The target was a methyltransferase FkbM domain-containing protein from an unclassified Thiobacillus, possibly a single domain of it.

Target sequence: MLHKKTGLPRGGEFRLYSKLVDSPLICRGGTSDIDVFKHIFVLREYAAIGRLPDSGLIIDCGANVGFSAAYFLSALPGVRVIAVEPDAGNFRMLTRNTAAFGDRCTCVQAGVWSEAGGLRLVDTPQGDGREWARGVMVVPPGEAADIQAVSIGMLLDQSPHARVALLKVDIEGAELAVFGPGAEGWLDRVDRIAIELHGEQCAETYLKSVAAAGFETTQAGGLTLSWRKDRVNARP

Starting minibinder sequence: MEIDIQEDEDGNLFVVYEKDGKLVVRIFLSSDDDDDDDDDNVVEVEIPLSLLKSDEDLLRFIRNVARALSPGYEDLD

The two are predicted to dock like this:
Amino acid sequence: MLHKKTGLPRGGEFRLYSKLVDSPLICRGGTSDIDVFKHIFVLREYAAIGRLPDSGLIIDCGANVGFSAAYFLSALPGVRVIAVEPDAGNFRMLTRNTAAFGDRCTCVQAGVWSEAGGLRLVDTPQGDGREWARGVMVVPPGEAADIQAVSIGMLLDQSPHARVALLKVDIEGAELAVFGPGAEGWLDRVDRIAIELHGEQCAETYLKSVAAAGFETTQAGGLTLSWRKDRVNARP
Amino acid sequence: MEIDIQEDEDGNLFVVYEKDGKLVVRIFLSSDDDDDDDDDNVVEVEIPLSLLKSDEDLLRFIRNVARALSPGYEDLD
């Protein structure tokens, strides 16, 4: 069973429908797009969050092909989404799959990182201490970068919102950088976090960082959920 | 219009048919919990038949989509 995703010629596209999303989604044949759809709309991974914010800003880090952003925008008419995705191919799909929501979705082609700078996209093997930054590495000073890095603080500062109602994070190991030193600069402006953690080192760094910022944390399905103790609207 | 109906071991119902030059795979997902507040767990795949060059391609697409979207199916290398 080597090719369950390869039943369609390369370059072919097909449509996916769910009652949980307000418009059809476009899926690329021969890619993982259908698996992303399964996790969100069949396995309902974001149902584990429970009560979602009524309004405000969601930052979707690792938005991939836009299925998660479309899910949040459809479920929550009062929210806006900043969707961040570094891969050019995925980003093109992200813009197509969120186009129906107009200016409620701002798409940013970037890697989420601890600070601004250059990143290079690489096919990095998994299994060493550096794999927490899946598919990216910091470009040395003076070298051309494949993509621009942004921080969550930068995204929030450039928005009209004072706070992030929900921060969704699925960035395949970059959690070490994002929740490492410097995270204290924006964490106090985040009400809730839904994160998929990749490995013990990422989990340790994340948990230490959010606990120091006054979050409570629980596990729900494949997600780690954190909320600020001092925010009434962030309680589960 | 041709309709093929199959059920997997978890109770998910797969309805496959052709309409207006497209292949449609509609999946009625079985739920183990009681969150059925009129929430029909239905997902649908739609592809132009022009992308399926033969009956073999059509059957392969149906099989792969059904496997990919089945909740109980594990992605084995």
């Amino acid at each position: 069973m080597l090719h369950k995703k390869t039943g369609l010629p390369r370059g072919g596209e097909f449509r996916l429908y769910s009652k949980l999303v307000d418009s059809p989604l476009i899926c690329r044949g021969g890619t993982s797009d259908i698996d992303v759809f399964k996790h969100i709309f069949v396995l309902r991974e974001y149902a584990a969050i429970g009560r979602l914010p009524d309004s405000g800003l969601i930052i979707d880090c690792g938005a991939n092909v836009g299925f998660s952003a479309a899910y949040f925008l459809s479920a929550l008419p009062g929210v806006r989404v900043i969707a961040v995705e570094p891969d050019a191919g995925n980003f093109r799909m992200l813009t197509r799959n969120t186009a129906a929501f107009g200016d409620r979705c701002t798409c940013v082609q970037a890697g989420v990182w601890s600070e601004a700078g250059g990143l290079r996209l690489v096919d990095t093997p998994q299994g060493d201490g550096r794999e927490w930054a899946r598919g990216v590495m910091v470009v040395p000073p003076g070298e051309a970068a494949d993509i621009q890095a942004v921080s969550i603080g930068m995204l929030l500062d450039q928005s009209p919102h004072a706070r992030v109602a929900l921060l969704k994070v699925d960035i395949e190991g970059a959690e070490l950088a994002v929740f490492g030193p410097g995270a204290e600069g924006w964490l106090d402006r985040v009400d809730r976090i839904a994160i998929e953690l990749h490995g013990e080192q990422c989990a340790e760094t994340y948990l230490k960082s959010v606990a120091a910022a006054g979050f409570e944390t629980t596990q729900a399905g494949g997600l780690t959920l954190s909320w600020r103790k001092d925010r009434v609207n962030a309680r589960p | 219009m041709e309709i093929d109906i199959q059920e997997d071991e978890d109770g998910n119902l797969f309805v496959v048919y052709e309409k207006d030059g497209k292949l449609v795979v509609r999946i009625f997902l079985s739920s183990d919990d009681d969150d059925d507040d009129d929430d029909d767990n239905v997902v649908e795949v739609e592809i132009p038949l022009s992308l399926l060059k033969s009956d073999e391609d059509l059957l392969r697409f149906i099989r792969n989509v059904a496997r990919a979207l089945s909740p109980g199916y594990e992605d084995l290398d």

All structures and changes in binding described here were computed, not measured.

## Variant 1

Glu44Gln, Arg60Glu, Leu69Ala and Glu74Leu, made in the starting binder, produced a large predicted loss. Leu69, on the binder's helix, had packed against target Ile34, Phe37 and Lys38, whereas the short alanine held no steady contact, a likely cause of the loss. The pose shifted, and although Glu60 now lay against target Gly7 and Leu8, binder Pro71 left target Val42. The starting design remained the baseline.

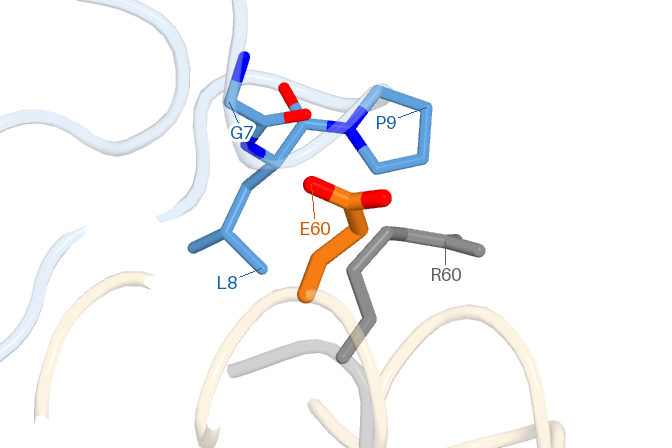
Arg60Glu near target Gly7, Leu8 and Pro9, with the old binder laid onto the new pose (old side chain gray, new one orange, target residues blue). In every panel, a dashed line is a polar contact in that particular model; the text follows the consensus of the predictions, so the two can differ.

## Variant 2

With Leu29Val, Val42Ile, Leu51Phe and Pro71Arg, the modelled interaction became much weaker. Val29 still met target Val42, and Phe51 extended its loop's contact from target Gly12 to Leu8 and Glu13 as well. Arg71 packed on target Leu43 instead of Val42. Replacing a rigid, nonpolar proline with a flexible, charged residue may have been costly, but the contacts did not clearly explain the result.

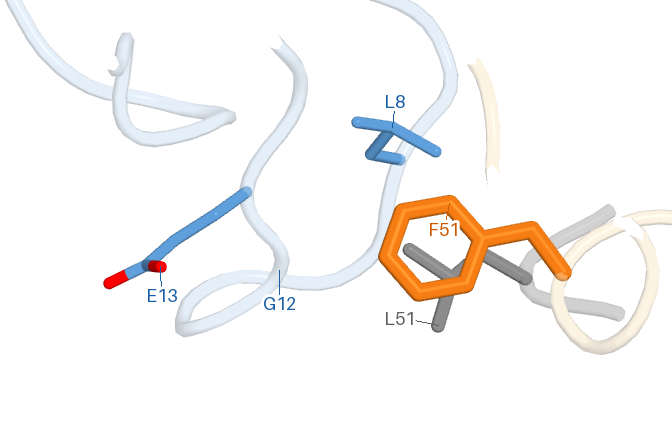
Leu51Phe with target Leu8, Gly12 and Glu13.

## Variant 3

Val42Thr, Val43Leu, Leu76Ile and Asp77Phe left predicted binding essentially unchanged and were not retained. On the binder's fourth strand, Leu43 packed against target Phe37 as valine had, suggesting room for a slightly larger aliphatic group. Binder position 42 still only grazed the target, and the two terminal residues had no steady contact before or after.

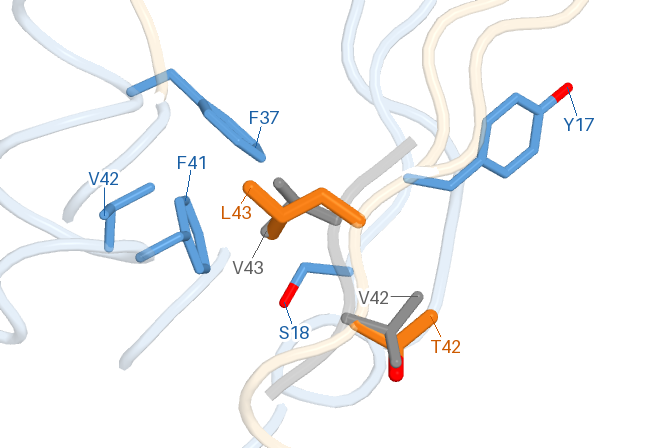
Val43Leu and Val42Thr with target Tyr17, Ser18, Phe37, Phe41 and Val42.

## Variant 4

Val43Met, Val45Gln, Pro71Asp and Tyr73Gln were computed to be strongly unfavorable. The variant could not be placed reliably on the target, so its contacts were unknown. In the baseline, Val43, Val45 and Pro71 had covered target Phe37, Phe14, Leu16 and Val42. Bringing polar glutamine and charged aspartate to this hydrophobic surface was a plausible cause.

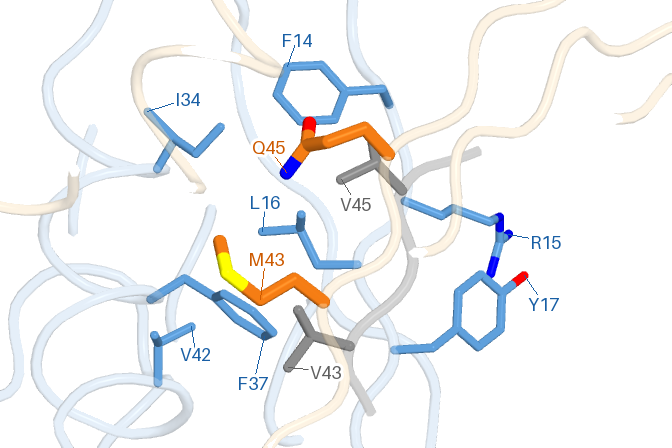
Val43Met and Val45Gln laid onto the earlier design's pose, near target Phe14, Leu16 and Phe37.

## Variant 5

The variant carrying Asp36Ile, Asp40Glu, Glu44Ile and Ala68Leu was predicted to bind more tightly and became the baseline. In the binder's acidic loop, Ile36 gained packing against target Arg44. Asp40 had only brushed target Lys19, but the longer Glu40 packed on target Leu20 and formed a salt bridge and a backbone hydrogen bond with Arg44. Ile44 preserved the strand pairing with target Tyr17. On the helix, Leu68 kept alanine's contact with target Ile34 and added packing on Thr6 and a backbone hydrogen bond to Lys38. The gain could not be assigned to any one substitution.

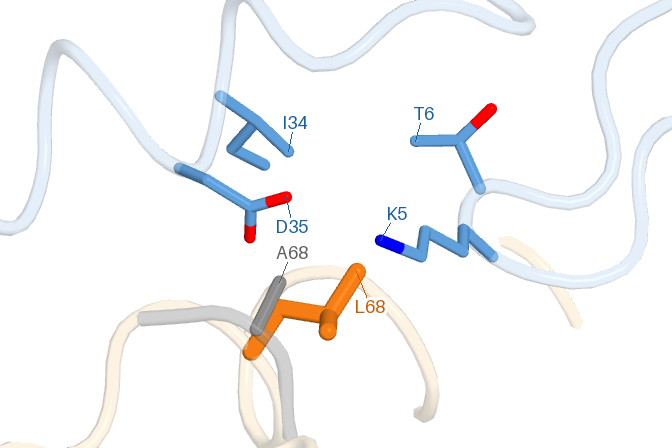
Ala68Leu with target Lys5, Thr6, Ile34 and Asp35.

## Variant 6

A large predicted loss followed Ile36Leu, Glu46Gln, Asn64Pro and Asp77Phe. Gln46 retained glutamate's strand contacts with target Arg15 and Tyr17, but Leu36 hardly reached target Arg44, and Phe77 gave up a contact with target Lys5. Pro64 lost asparagine's packing on target Thr6. Because proline lacks a backbone amide hydrogen, it may also have distorted the binder's helix.

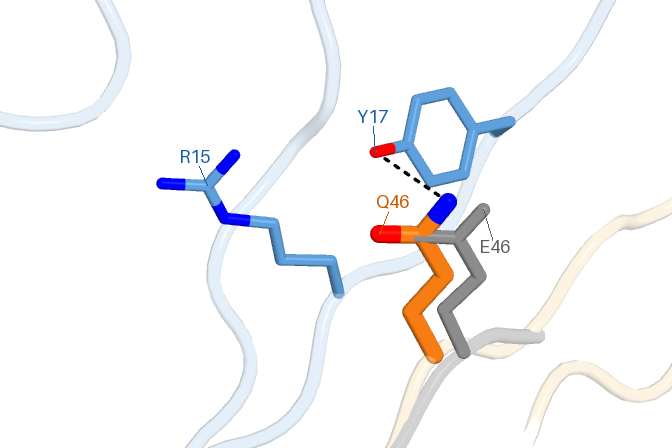
Glu46Gln with target Arg15 and Tyr17.

## Variant 7

Glu40Arg, Ile44Val, Ile47Leu and Leu69Arg weakened the modelled interaction. The conservative strand substitutions, Val44 and Leu47, kept their contacts with target Tyr17 and Phe14. Arg40 retained the backbone hydrogen bond to target Arg44 but could not form the salt bridge. Arg69 exchanged leucine's packing on target Ile34, Phe37 and Lys38 for a backbone hydrogen bond to Lys38, and the pose shifted. Positive charge at either site may have contributed.

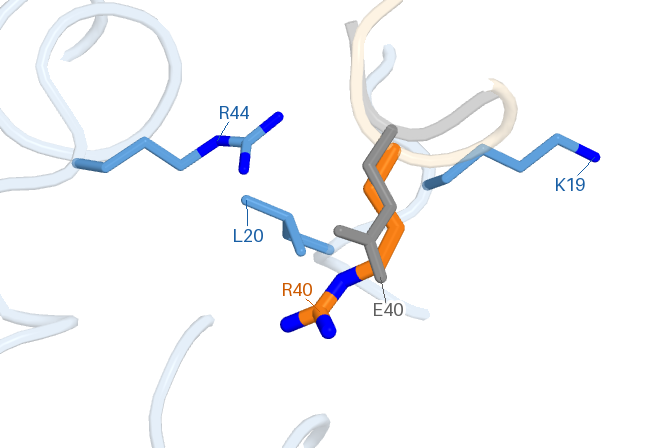
Glu40Arg with target Lys19, Leu20 and Arg44.

## Variant 8

Combining Glu46Ala, Leu69Met, Pro71Ile and Tyr73Gln gave much weaker predicted binding. Ala46 kept its backbone pairing with target Arg15 but lost the hydrogen bond and packing with Tyr17. Ile71 packed on target Leu43 in place of Val42, and Gln73 lost the backbone hydrogen bond to target Lys38. Met69 had no steady contact, suggesting that hydrophobicity alone did not replace leucine's branched shape.

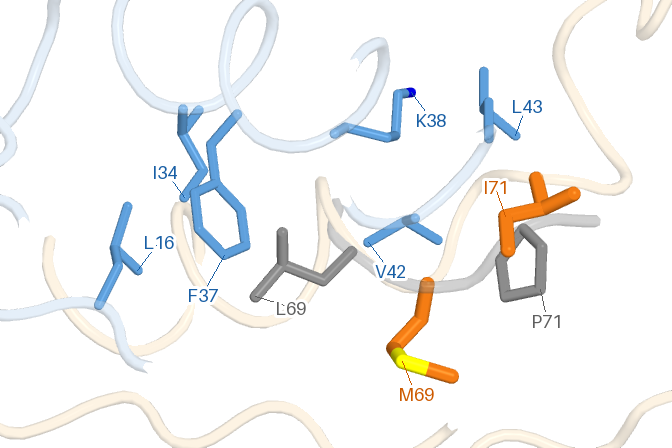
Leu69Met and Pro71Ile with target Ile34, Phe37, Lys38, Val42 and Leu43.

## Variant 9

Ile36Met, Asp39Gly, Arg60Met and Phe61Trp were computed to be unfavorable. The loop residues Met36 and Gly39 lost contact with target Arg44 and Lys19, respectively, and Met60 made no steady contact. On the helix, Trp61 kept phenylalanine's packing on target Leu8 and Phe14 and also reached Thr6. Binder Leu69, however, lost target Phe37, possibly because the larger ring altered how the helix sat.

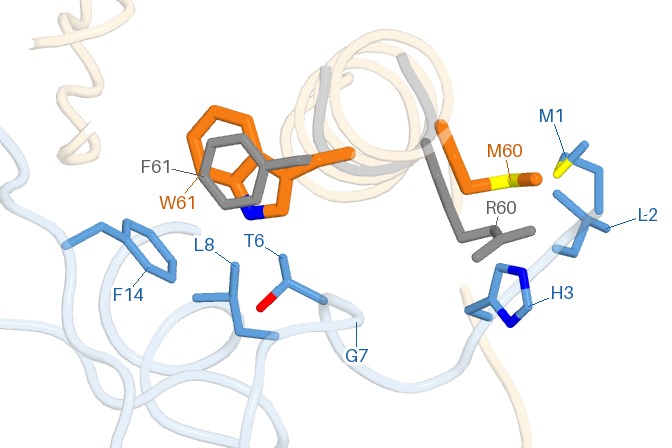
Phe61Trp and Arg60Met with target Leu2, Thr6, Leu8 and Phe14.

## Variant 10

The modelled interaction was far weaker with Asp39Glu, Val42Phe, Val43Asn and Phe61Ser. The small, polar Ser61 gave up packing on target Leu8 and Phe14, a likely source of the loss. Asn43 stayed against target Phe37 and gained a hydrogen bond to Ser18, while Phe42 remained peripheral. In the loop, Glu39 did not hold target Lys19, and binder Glu40 lost both target Leu20 and Arg44.

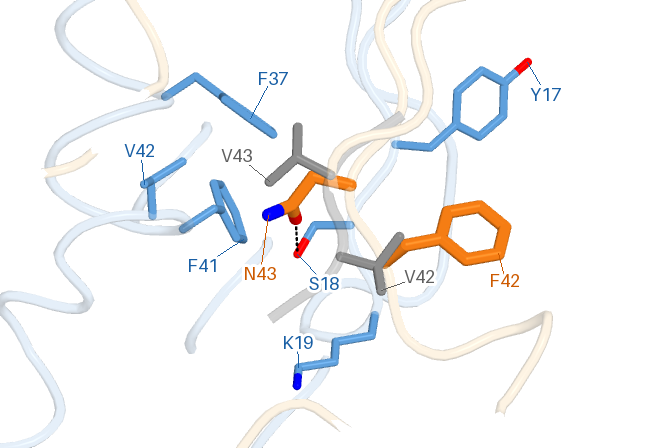
Val43Asn and Val42Phe with target Tyr17, Ser18, Lys19 and Phe37.

## Variant 11

Ile44Phe, Phe61Ile, Arg67Glu and Asp75Trp led to a large predicted loss. Phe44 maintained the pairing with target Tyr17, and Glu67 had no steady contact. Near the binder's C terminus, Trp75 gained packing on target His3, Lys5 and Asp35, with a hydrogen bond to Asp35. Ile61, however, packed on target Pro9 instead of Leu8 and Phe14. The new contacts at the edge apparently did not make up for the missing aromatic ring.

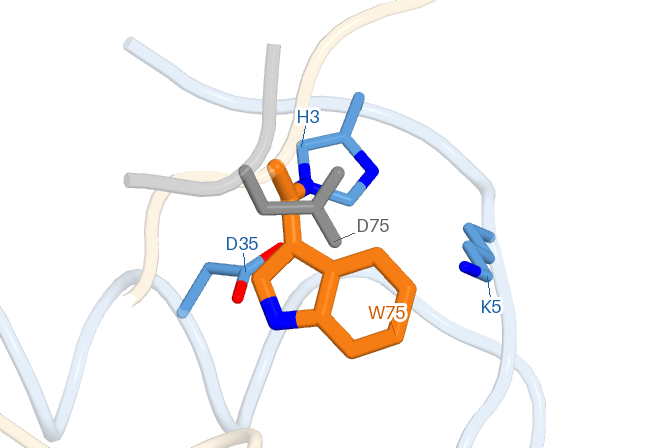
Asp75Trp with target His3, Lys5 and Asp35.

## Variant 12

Predicted binding was about the same with Asp39Lys, Asn41His, Ile47Tyr and Tyr73Phe, and the baseline was kept. Tyr47 still packed on target Phe14, and Phe73 retained the backbone hydrogen bond to target Lys38, which did not need the hydroxyl. Lys39 lost target Lys19, and His41 packed on target Arg44 instead of hydrogen bonding to it. Binder Glu40 also lost target Leu20 and Arg44, so its contacts were either dispensable or offset by other changes.

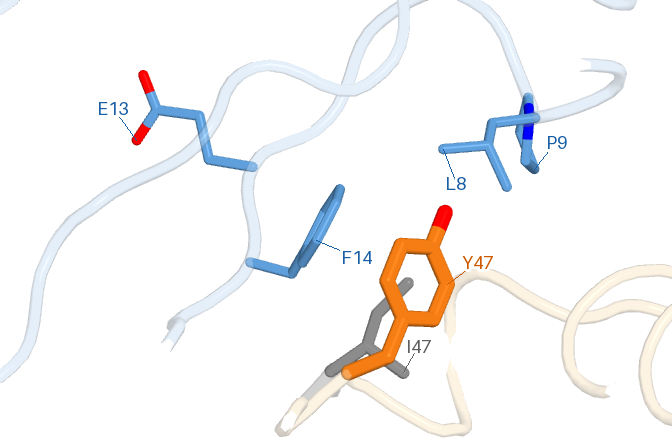
Ile47Tyr with target Leu8, Pro9, Glu13 and Phe14.

## Variant 13

Gln6His, Asp39Glu, Val42Ile and Leu58Gln strengthened the modelled interaction, and this variant became the baseline. Glu39 kept aspartate's packing on target Lys19 and added a salt bridge, plausibly through its longer reach. Ile42 only skimmed the target, as valine had, and neither His6 on the first strand nor Gln58 on the helix made steady contact. The salt bridge was the clearest difference, but it had not formed with Glu39 in variant 10 and so appeared to depend on the surrounding residues.

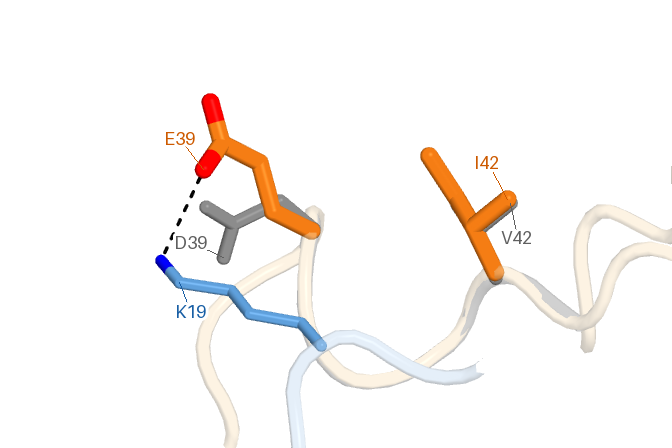
Val42Ile and Asp39Glu with target Lys19.

## Variant 14

Leu29Met, Glu46Phe, Leu51Tyr and Tyr73Met resulted in a predicted loss. Met29 no longer packed on target Val42. Phe46 kept the strand pairing and lay against target Arg15 and Pro24, but gave up the hydrogen bond and packing with Tyr17. Tyr51 gained packing on target Gly12 and Glu13, and Met73 kept its backbone hydrogen bond to target Lys38. Binder Val45 and Leu69 lost target Phe14 and Phe37, respectively, suggesting a looser fit on the hydrophobic surface.

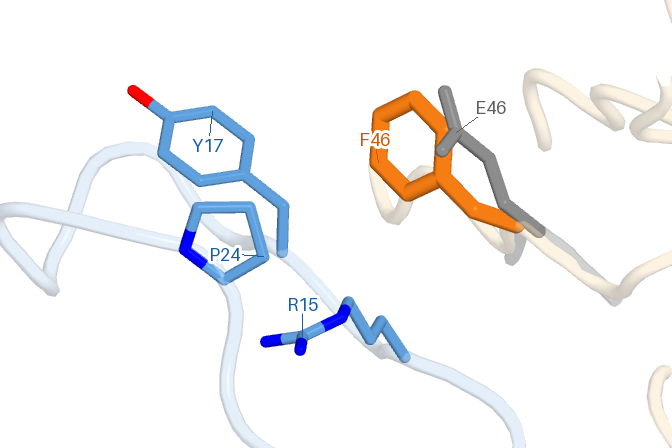
Glu46Phe with target Arg15, Tyr17 and Pro24.

## Variant 15

With Val16Ser, Glu40Asp, Pro48Leu and Leu68Lys, the binder was predicted to bind much more weakly. No dependable pose emerged, leaving the cause uncertain. Lys68 put a charge where leucine had packed on target Ile34, and Asp40 shortened the side chain that had reached target Arg44. Val16, on the second strand, had held no steady target contact and Pro48 very little, so their replacement may have acted through the binder's fold.

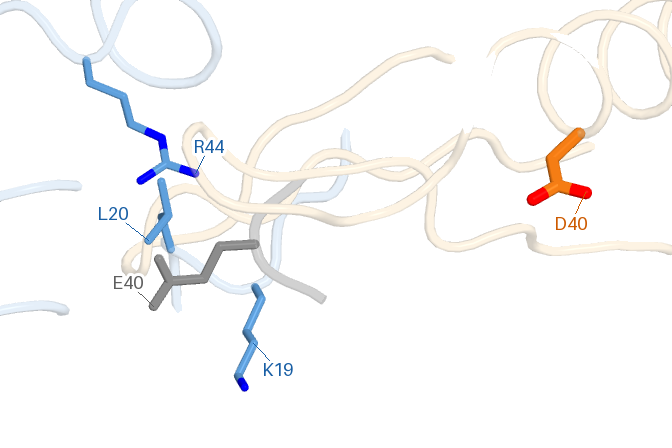
Glu40Asp laid onto the earlier design's pose, with target Lys19, Leu20 and Arg44.

## Variant 16

Phe61Met, Leu69Arg, Glu74Asp and Asp77Arg were computed to be highly unfavorable. Met61 lost target Leu8 and Phe14, Arg69 lost target Ile34, Phe37 and Lys38, and neither Asp74 nor Arg77 made steady contact. The pose shifted, and binder Asn64, Ser70 and Pro71 also lost interactions. This was consistent with Phe61 and Leu69 anchoring the helix.

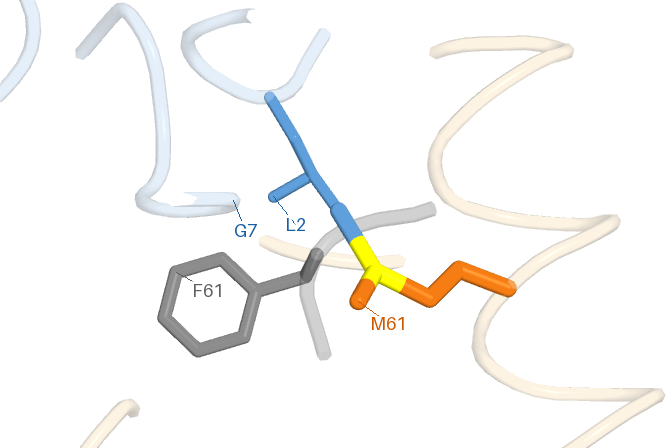
Phe61Met near target Leu2 and Gly7, with the old binder laid onto the new pose.

## Variant 17

Ile44Trp, Leu51Tyr, Leu69Trp and Glu74Asp made the modelled interaction much weaker. Trp44 kept the pairing with target Tyr17 and added Ser18, Tyr51 gained a hydrogen bond to the backbone of target Glu13, and Asp74 had no steady contact. Trp69 packed on target Ile34, Phe37 and Val42 but no longer on Lys38. Binder Glu39 and Glu40 lost their salt bridges, and Phe61 lost target Phe14, suggesting that the bulky rings gained local contacts at the expense of the overall fit.

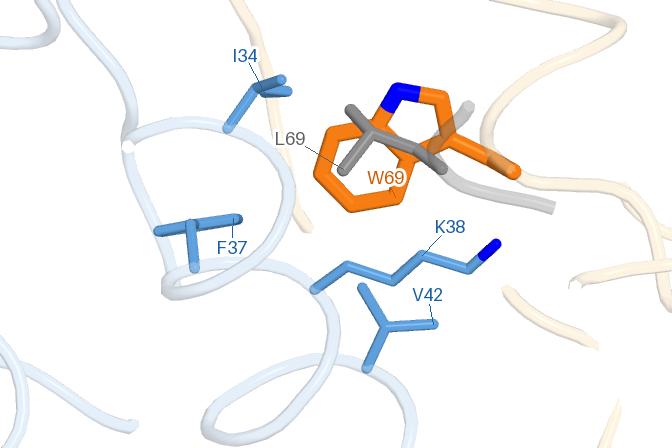
Leu69Trp with target Ile34, Phe37, Lys38 and Val42.

## Final design and target preferences

Variant 13 was the best design overall, with a confidently modelled interface and tighter predicted binding than the start. It carried Gln6His, Asp36Ile, Asp39Glu, Asp40Glu, Val42Ile, Glu44Ile, Leu58Gln and Ala68Leu.

Final sequence: MEIDIHEDEDGNLFVVYEKDGKLVVRIFLSSDDDDIDDEENIVIVEIPLSLLKSDEDQLRFIRNVARLLSPGYEDLD

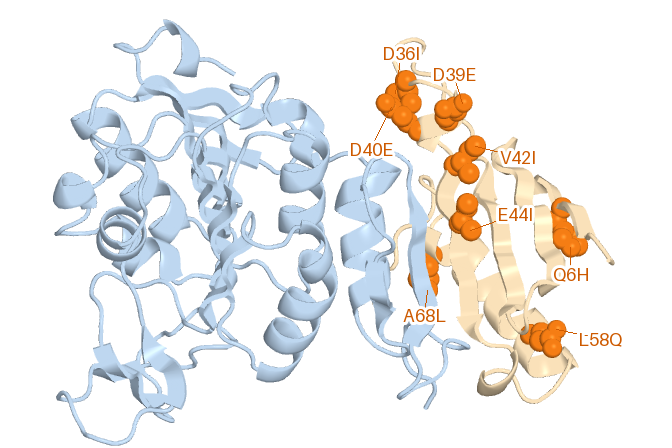
The whole final complex, with the target pale blue, the binder pale orange and side chains that differ from the start as orange spheres.

The predictions favored a binder strand paired with target Arg15 and Tyr17 through the backbone of positions 46 and 44. Hydrophobic residues at binder positions 43, 45 and 47 covered target Phe37, Leu16 and Phe14, while Glu46 hydrogen bonded to Tyr17. On the binder's helix, they favored Phe61 against target Leu8 and Phe14, Leu68 against Ile34, and Leu69 against Ile34, Phe37 and Lys38. Binder Leu29 and Pro71 covered target Val42. Glutamates at binder positions 39 and 40, facing target Lys19 and Arg44, accompanied the predicted gains, although those salt bridges did not appear essential.

Because substitutions were always made in groups, individual preferences remained inferences. The predictions argued against replacing binder Glu46, Phe61, Leu69 or Pro71, since every variant that did so fared worse. They also disfavored proline within the helix, polar or charged groups on the hydrophobic surface, and large aromatics that added local contacts while established ones were lost.